The starting design is a 69-residue, three-helix minibinder modelled against an SMI1/KNR4 family protein from Eubacteriales.

Target: MNSDLRNLINQYENEHSFTHVTVSDKSINEFEKKLGVKLPEQYITFLKEYGHGGIAGVEVMGVGLTGRAIFVDETLDARKYGLPQNFVIIENVDEWQNCIDCNTGKIVSWDQSGYIKEENDCFDDYLKEQFEEALENLD

Starting design: GSLTRKERFEEREEEMAKLSDKAQELITKIRALQFMLKNASPDTRESTDEMLIKVIAELKAVRAEEAAQ

A model of the two together, with the target as the first chain:
Amino acid sequence: MNSDLRNLINQYENEHSFTHVTVSDKSINEFEKKLGVKLPEQYITFLKEYGHGGIAGVEVMGVGLTGRAIFVDETLDARKYGLPQNFVIIENVDEWQNCIDCNTGKIVSWDQSGYIKEENDCFDDYLKEQFEEALENLD
Amino acid sequence: GSLTRKERFEEREEEMAKLSDKAQELITKIRALQFMLKNASPDTRESTDEMLIKVIAELKAVRAEEAAQ
């Protein structure tokens, strides 16, 4: 994880910000098998260190308190509505979903009309931008 | 920074407006069905979901046909 991003999280997280559940390499392999993708290393690092959640009202999908792979369930459900097989859902923004394109490591937005837009080059850039924007809105 | 949520929504509406009238009509139906599905009773949920899937497939076919012209 980018060090500036880690410092930002450390500044603003509280006991309710992230699940901090244990996510093993075995679990990562099981997620990748279920989804049929290779997850980017930056997202794997997030899953292992933080599990699921965010700061300033941002909620990034991952692994819940009970060990349920929320992002896996959301991704599989969205496939019946045309989600591309290489996309993994990581944030619901009501009007669209923010996804990882697992073929490129880029972050894309997608909705059920099939509209796709590239948003960020990698997961750490996406996460920093989302947290910084949310924090600015609190000021 | 990047675009705000409002600016991202407006950008998506601008891209929608460039589509054919038929494609725009189908997108409007998709949005209505998504809203209905969130509020669906158990009695109507399955039929609403089936209709949403059908309209998404129709939009994909219309857009594929228009791209080939």
């Amino acid at each position: 994880m980018n060090s500036d991003l880690r410092n930002l999280i450390n500044q603003y997280e509280n006991e309710h910000s992230f699940t901090h559940v244990t996510v093993s390499d075995k679990s990562i392999n099981e997620f990748e098998k279920k989804l049929g993708v290779k997850l980017p290393e930056q997202y794997i690092t997030f899953l292992k260190e933080y599990g699921h959640g965010g700061i300033a009202g941002v909620e990034v999908m991952g692994v819940g308190l009970t060990g349920r792979a929320i992002f896996v369930d959301e991704t599989l459900d969205a496939r019946k509505y045309g989600l591309p097989q290489n996309f993994v859902i990581i944030e619901n923004v009501d009007e669209w979903q923010n996804c990882i394109d697992c073929n490129t490591g880029k972050i894309v937005s997608w909705d059920q009309s099939g509209y796709i837009k590239e948003e960020n080059d990698c997961f750490d850039d996406y996460l920093k931008e989302q947290f910084e924007e949310a924090l600015e809105n609190l000021d | 920074g990047s675009l705000t949520r409002k600016e991202r929504f407006e950008e998506r509406e601008e891209e929608m407006a460039k589509l054919s009238d038929k494609a725009q009509e189908l997108i409007t139906k998709i949005r209505a069905l998504q809203f209905m599905l969130k509020n669906a009773s158990p009695d109507t949920r399955e039929s609403t979901d089936e209709m949403l899937i059908k309209v998404i497939a129709e939009l994909k076919a219309v857009r594929a046909e228009e791209a080939a012209q």

All structures and effects described here come from computation, not experiment. Residues numbered up to 69 are the binder's, and higher numbers are the target's. Helix 1 lies across W96 and Y115, forming salt bridges with D111, K117 and E129. Helix 2 meets the loop at Q112 and S113, while helix 3 gathers around Y81.

Binder residue I56, in helix 3, rests against the target's Y81. Is the I56→F mutant a better binder? No, it is predicted to bind far worse, with no reliable placement on the target. A phenyl ring may be too bulky here.

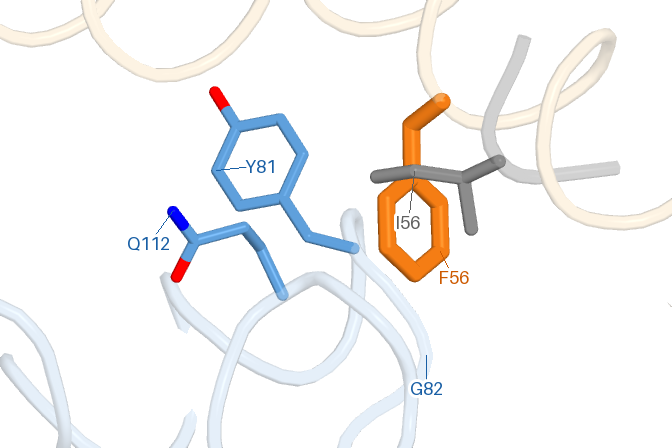
I56→F near Y81 and Q112, with the old side chain gray, the new one orange and target residues blue. The close-ups each come from a single predicted structure, whose polar contacts are dashed; only those that persist from model to model count as bonds in the text.

R12, in helix 1, touches W96 and Y115, hydrogen-bonds to S109 and pairs with D111. Does R12→L weaken binding? Yes, predicted binding is weaker. Leucine keeps only Y115, and the binder shifts. R8 takes over S109 and D111, suggesting that this spot attracts a positive charge.

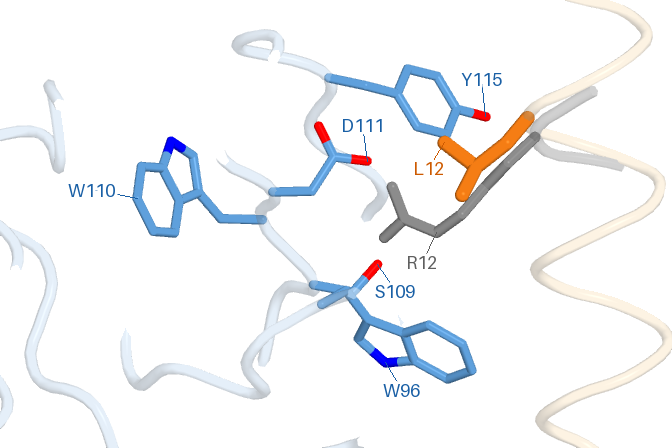
R12→L beside W96, S109, D111 and Y115.

R5, I30 and I53, one in each helix, touch V93, Q112 and Y81 respectively. Do R5→F, I30→Y and I53→Q leave binding intact? No, they severely impair it in the model, and no convincing complex forms. Added bulk or lost hydrophobic packing could be responsible, but the substitutions cannot be separated.

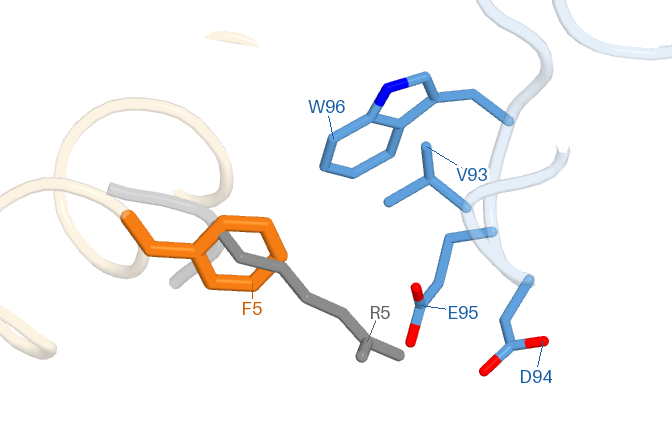
R5→F near V93 and W96, overlaid on the earlier pose.

Along helix 1, R5 touches V93, R12 pairs with D111 and E15 lies against Y115. Should I expect a boost from R5→I, R12→S and E15→R? No, expect a steep decline. The binder's placement becomes uncertain, perhaps because two arginines facing an acidic surface are gone.

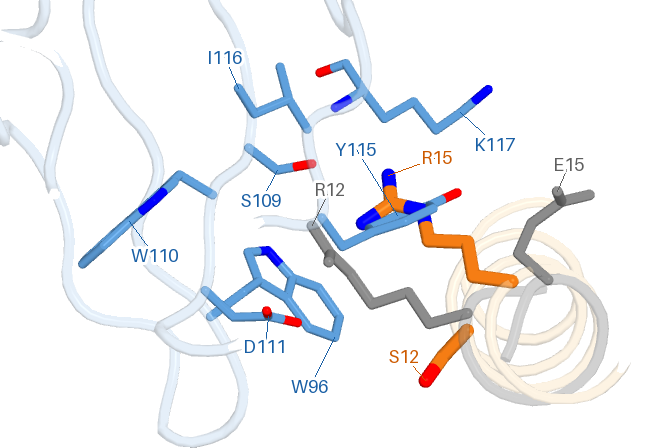
R12→S and E15→R near D111, Y115 and K117, overlaid on the earlier pose.

L37, in helix 2, only grazes Y81. Does L37→K improve binding, or is it a liability? It improves predicted binding, and this mutant becomes the current lead. Lysine hydrogen-bonds to Y81, probably exploiting a polar group that leucine cannot. Elsewhere, G1 and R12 gain bonds to the target's backbone.

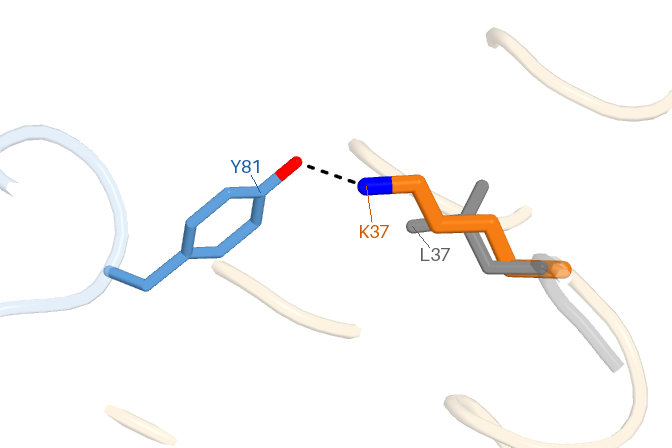
L37→K beside Y81.

S2, in the opening loop, brushes E129, while in helix 1 R5 touches V93 and K18 has no lasting contact. Do S2→G, R5→K and K18→G make a better binder? No, the prediction is about the same, so they are dropped. G2's backbone bonds to E129 and K5 gains D94, W96 and E133, but R12 loses its bond to Y115's backbone, possibly offsetting these gains.

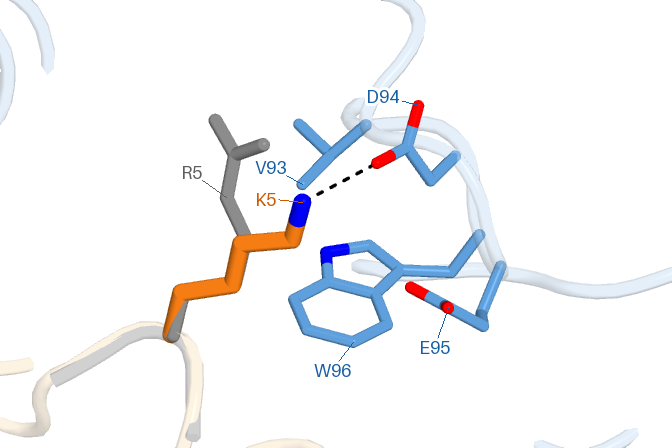
R5→K near V93, D94 and W96.

R5 touches V93, whereas T28 in helix 2 and S41 in a loop have no steady partners. Does a mutant with R5→K, T28→K and S41→G beat the current lead? No, predicted binding is about equal, and the lead stays. Lysine preserves the V93 contact and the other two remain uninvolved, which may explain the tie.

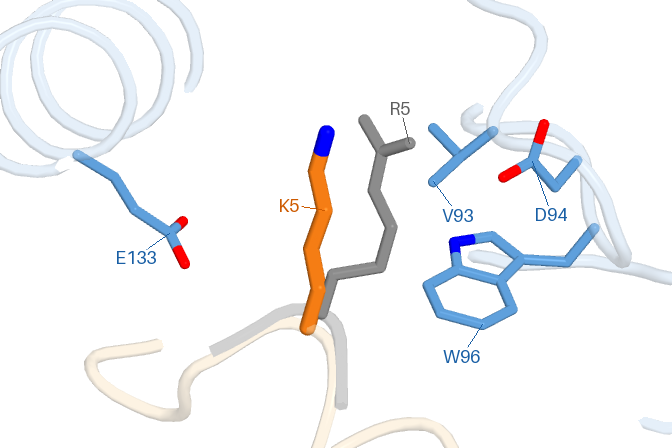
R5→K near V93, W96 and E133.

In helix 1, R8 touches W96 and pairs with E119 and E129, and F9 touches E95 and W96. R31, in helix 2, lacks a stable partner. Do R8→K, F9→M and R31→F weaken binding? No, modelled binding is stronger, and all three are kept. K8 retains W96 and E119, M9 retains W96, and F31 now lies against D111 and S113. That added surface may help, although its contribution is not isolated.

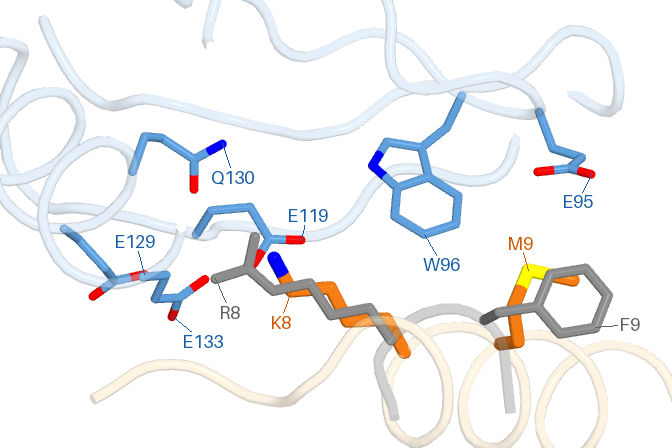
R8→K and F9→M around E95, W96, E119 and E129.

Does I56→V, shortening a side chain that rests on Y81, leave binding intact? No, predicted binding falls sharply. Valine still reaches Y81, but packing is lost between D49 and Y81 and between F31 and S113. New salt bridges from K37 to D77 and K38 to D94 apparently cannot compensate.

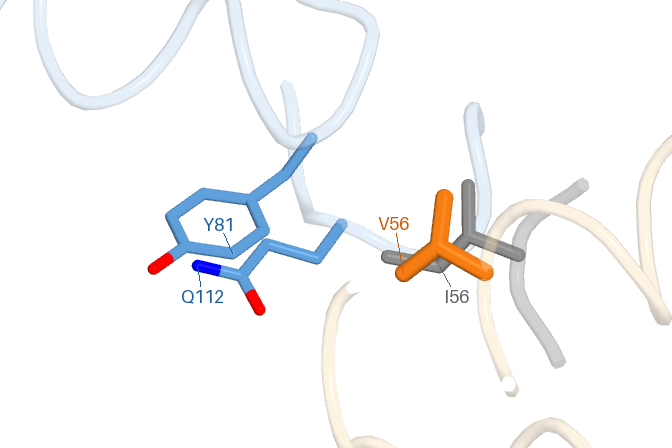
I56→V beside Y81 and Q112.

Terminal G1 skims E129, while I27 and I30 in helix 2 touch S113 and Q112. Should I expect a boost from G1→S, I27→V and I30→V? Yes, a boost is predicted, and they join the current lead. Both valines keep their partners. S1 bonds to E119 through backbone and side chain, a plausible but unproven source of the gain.

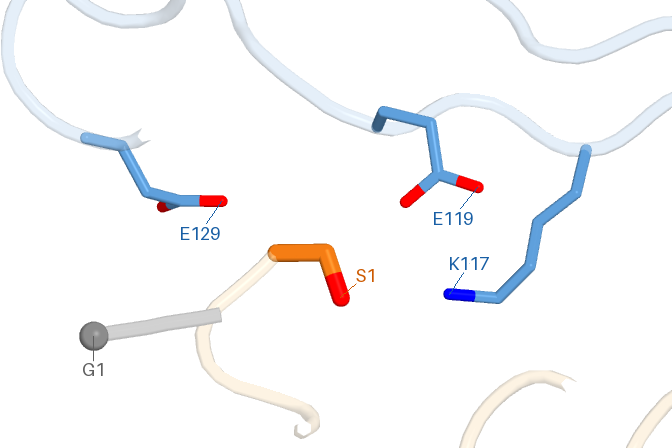
G1→S near E119 and E129, with the old binder overlaid on the new pose.

S1 now holds E119, V27 touches S113, and L52 in helix 3 touches Y81. Are S1→N, V27→G and L52→F an improvement or a liability? They are a large predicted liability, leaving no dependable pose. Glycine may destabilize helix 2, or phenylalanine may crowd Y81.

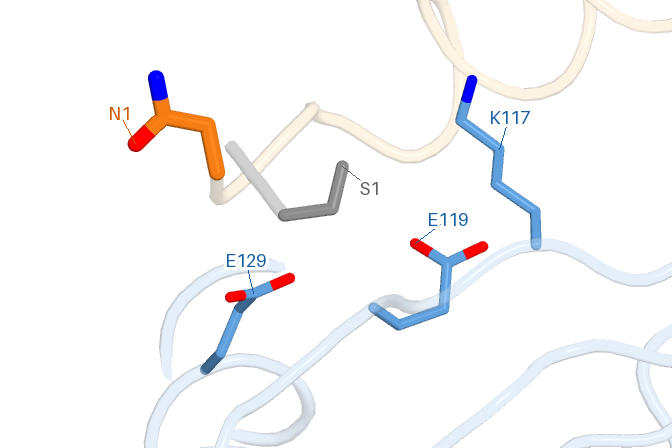
S1→N near K117, E119 and E129.

I56 still rests on Y81 in the current lead. Does I56→V make this version a better binder? No, it is predicted to be worse. Valine keeps the Y81 contact, so the contacts do not explain the decline, though one methylene fewer could loosen the fit.

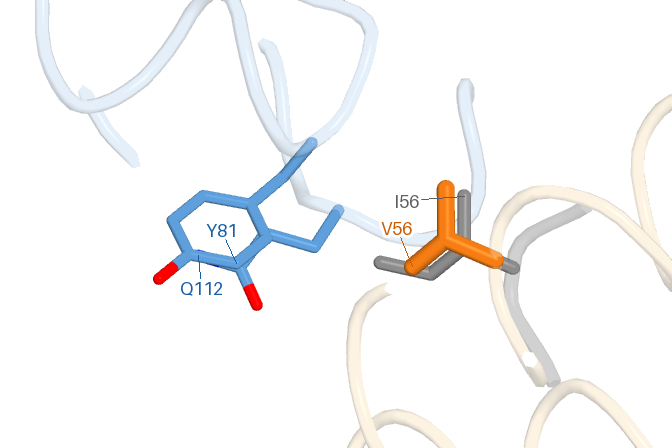
I56→V next to Y81 and Q112.

S2 brushes E129, while in helix 1 E11 pairs with K117 and E15 touches Y115. Is a mutant with S2→G, E11→R and E15→A better than the current lead? Yes, it is predicted to bind better and takes over. G2's backbone bonds to E129, R11 bonds to Y115 and pairs with E119, and A15 keeps Y115. R5 also gains a bond to V93's backbone. A less negative helix plausibly suits this acidic target.

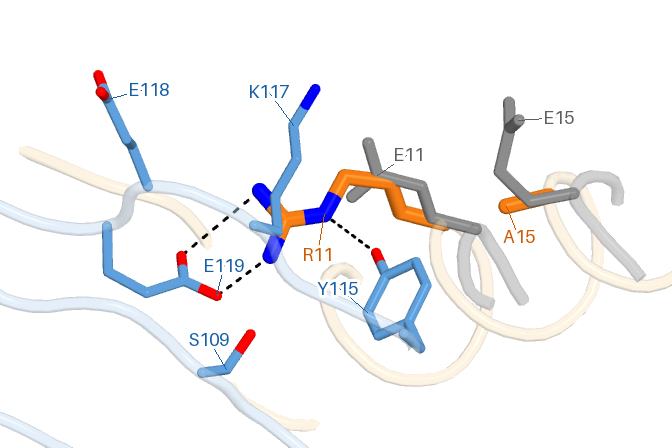
E11→R and E15→A near Y115, K117 and E119.

R11 engages Y115, K117 and E119, K18 has no steady partner, and I56 touches Y81 and Q112. Do R11→E, K18→G and I56→V weaken binding? Yes, greatly, in the prediction. E11 pairs with K117 but gives up Y115 and E119, G18 stays uninvolved, and V56 loses Q112. Valine's earlier results make it a likely contributor.

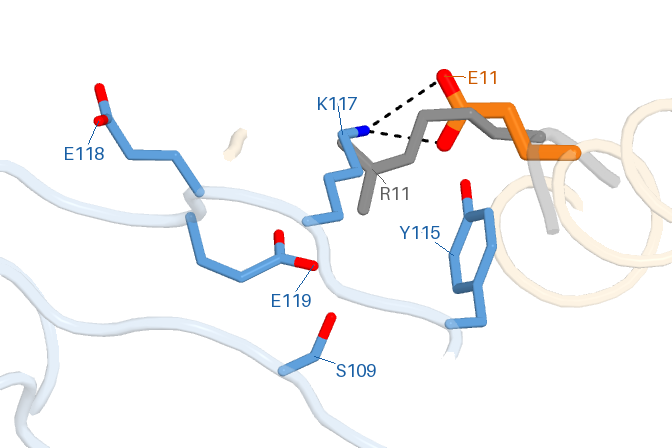
R11→E near Y115, K117 and E119.

D49, in helix 3, pairs with K80 and bonds to Y81, near I56, while R11 spans Y115 and E119. Does binding survive R11→A, D49→H and I56→R intact? No, modelled binding suffers badly. The binder shifts, A11 hardly reaches Y115 and H49 disengages. R56 finds D77, apparently too little to replace the lost polar contacts.

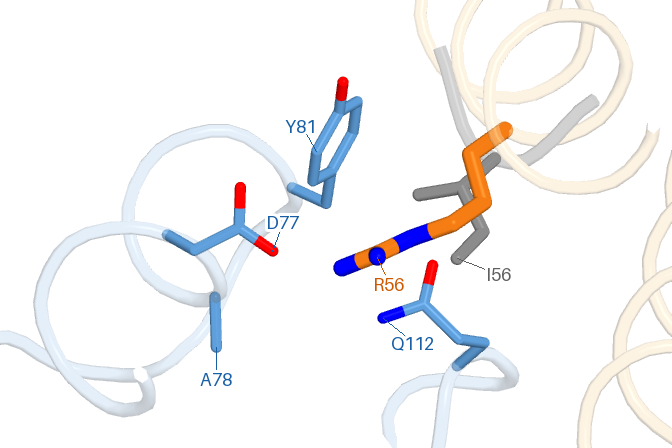
I56→R near D77 and Y81, with the old binder overlaid on the new pose.

R5 now engages V93's backbone, E95, W96 and E133, whereas D21 in helix 2 and V62 in helix 3 make no lasting contact. Should R5→K, D21→L and V62→E boost binding? No, expect a decline. L21 and E62 remain uninvolved. K5 keeps E95 but loses the V93 hydrogen bond, and S1 loses its bond to E129, either of which may matter.

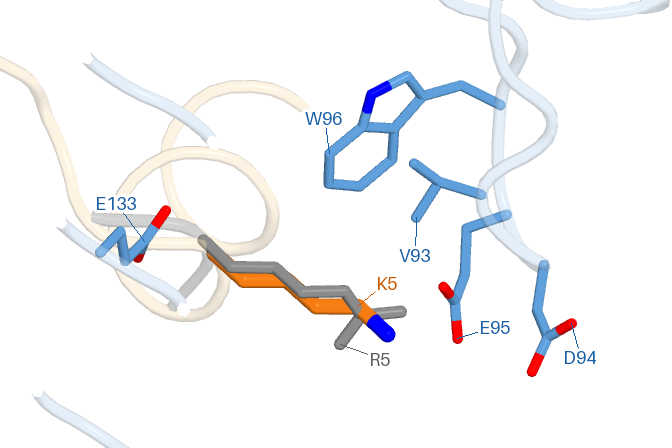
R5→K among V93, E95, W96 and E133.

Loop residue L3 grazes E129 and E133. In helix 2, V30 touches Q112 and Q34 hydrogen-bonds to it. Do L3→V, V30→P and Q34→M help or hurt? They hurt predicted binding greatly, and no credible arrangement emerges. Proline probably disrupts the helix, and methionine cannot replace glutamine's hydrogen bond.

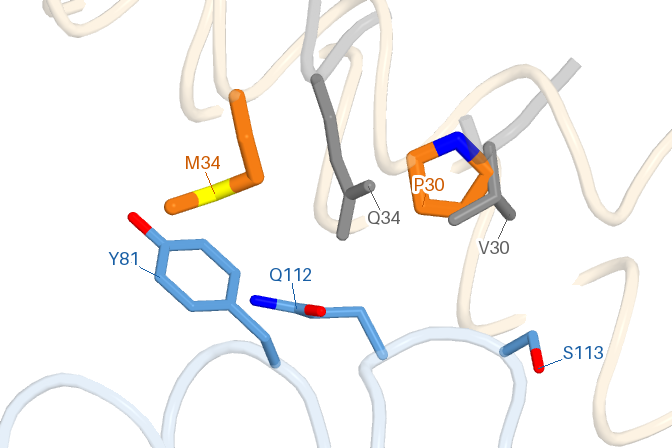
V30→P and Q34→M near Y81, Q112 and S113.

R5 bonds to V93's backbone and pairs with E95. Does R5→K alone make a better binder? No, the model gives a worse one. Lysine pairs with D94 and E95 but misses V93, while R11 loses its Y115 bond and approaches the positive K117. Arginine's V93 bond was absent from the earlier lead, which may explain why lysine seemed tolerated there.

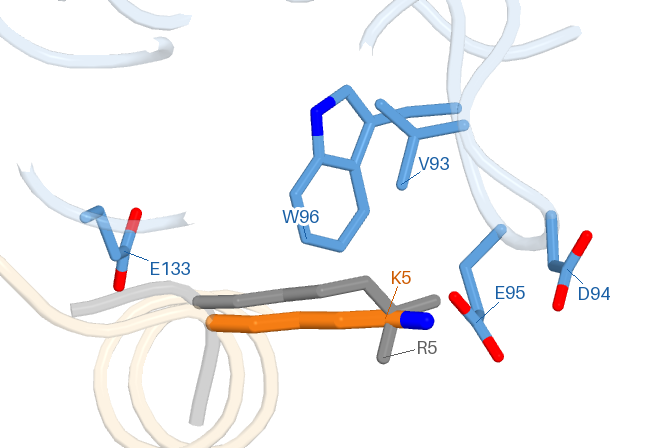
R5→K beside V93, D94 and E95.

The best design overall carries G1→S, S2→G, R8→K, F9→M, E11→R, E15→A, I27→V, I30→V, R31→F and L37→K. Its interface is confidently modelled, and it is predicted to bind far better than the start.

Final design: SGLTRKEKMERREEAMAKLSDKAQELVTKVFALQFMKKNASPDTRESTDEMLIKVIAELKAVRAEEAAQ

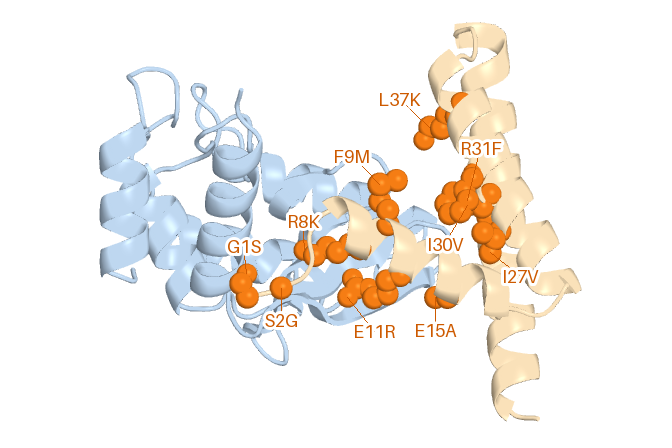
The final complex, with the target pale blue, the binder pale orange and substituted side chains as orange spheres.

The predictions favor a positively charged helix 1, with R5 at V93 and E95, K8 at E129, R11 at E119 and R12 at D111, alongside nonpolar M9 and A15 against W96 and Y115. In the opening loop, small S1 and G2 hydrogen-bond to E129. Helix 2 covers D111 to S113 with V27, V30 and F31, while Q34 bonds to Q112. Many of these preferences rest on grouped substitutions, and the clearest evidence is for R5, R12, K37 and I56.

Around Y81, the predictions favor aliphatic L52, I53 and especially I56, bordered by hydrogen bonds from K37 and D49. They argue against shrinking or enlarging I56, removing R12's charge, or replacing R5 with lysine once it bonds to V93. More tentatively, they disfavor glycine or proline on the contact face of helix 2.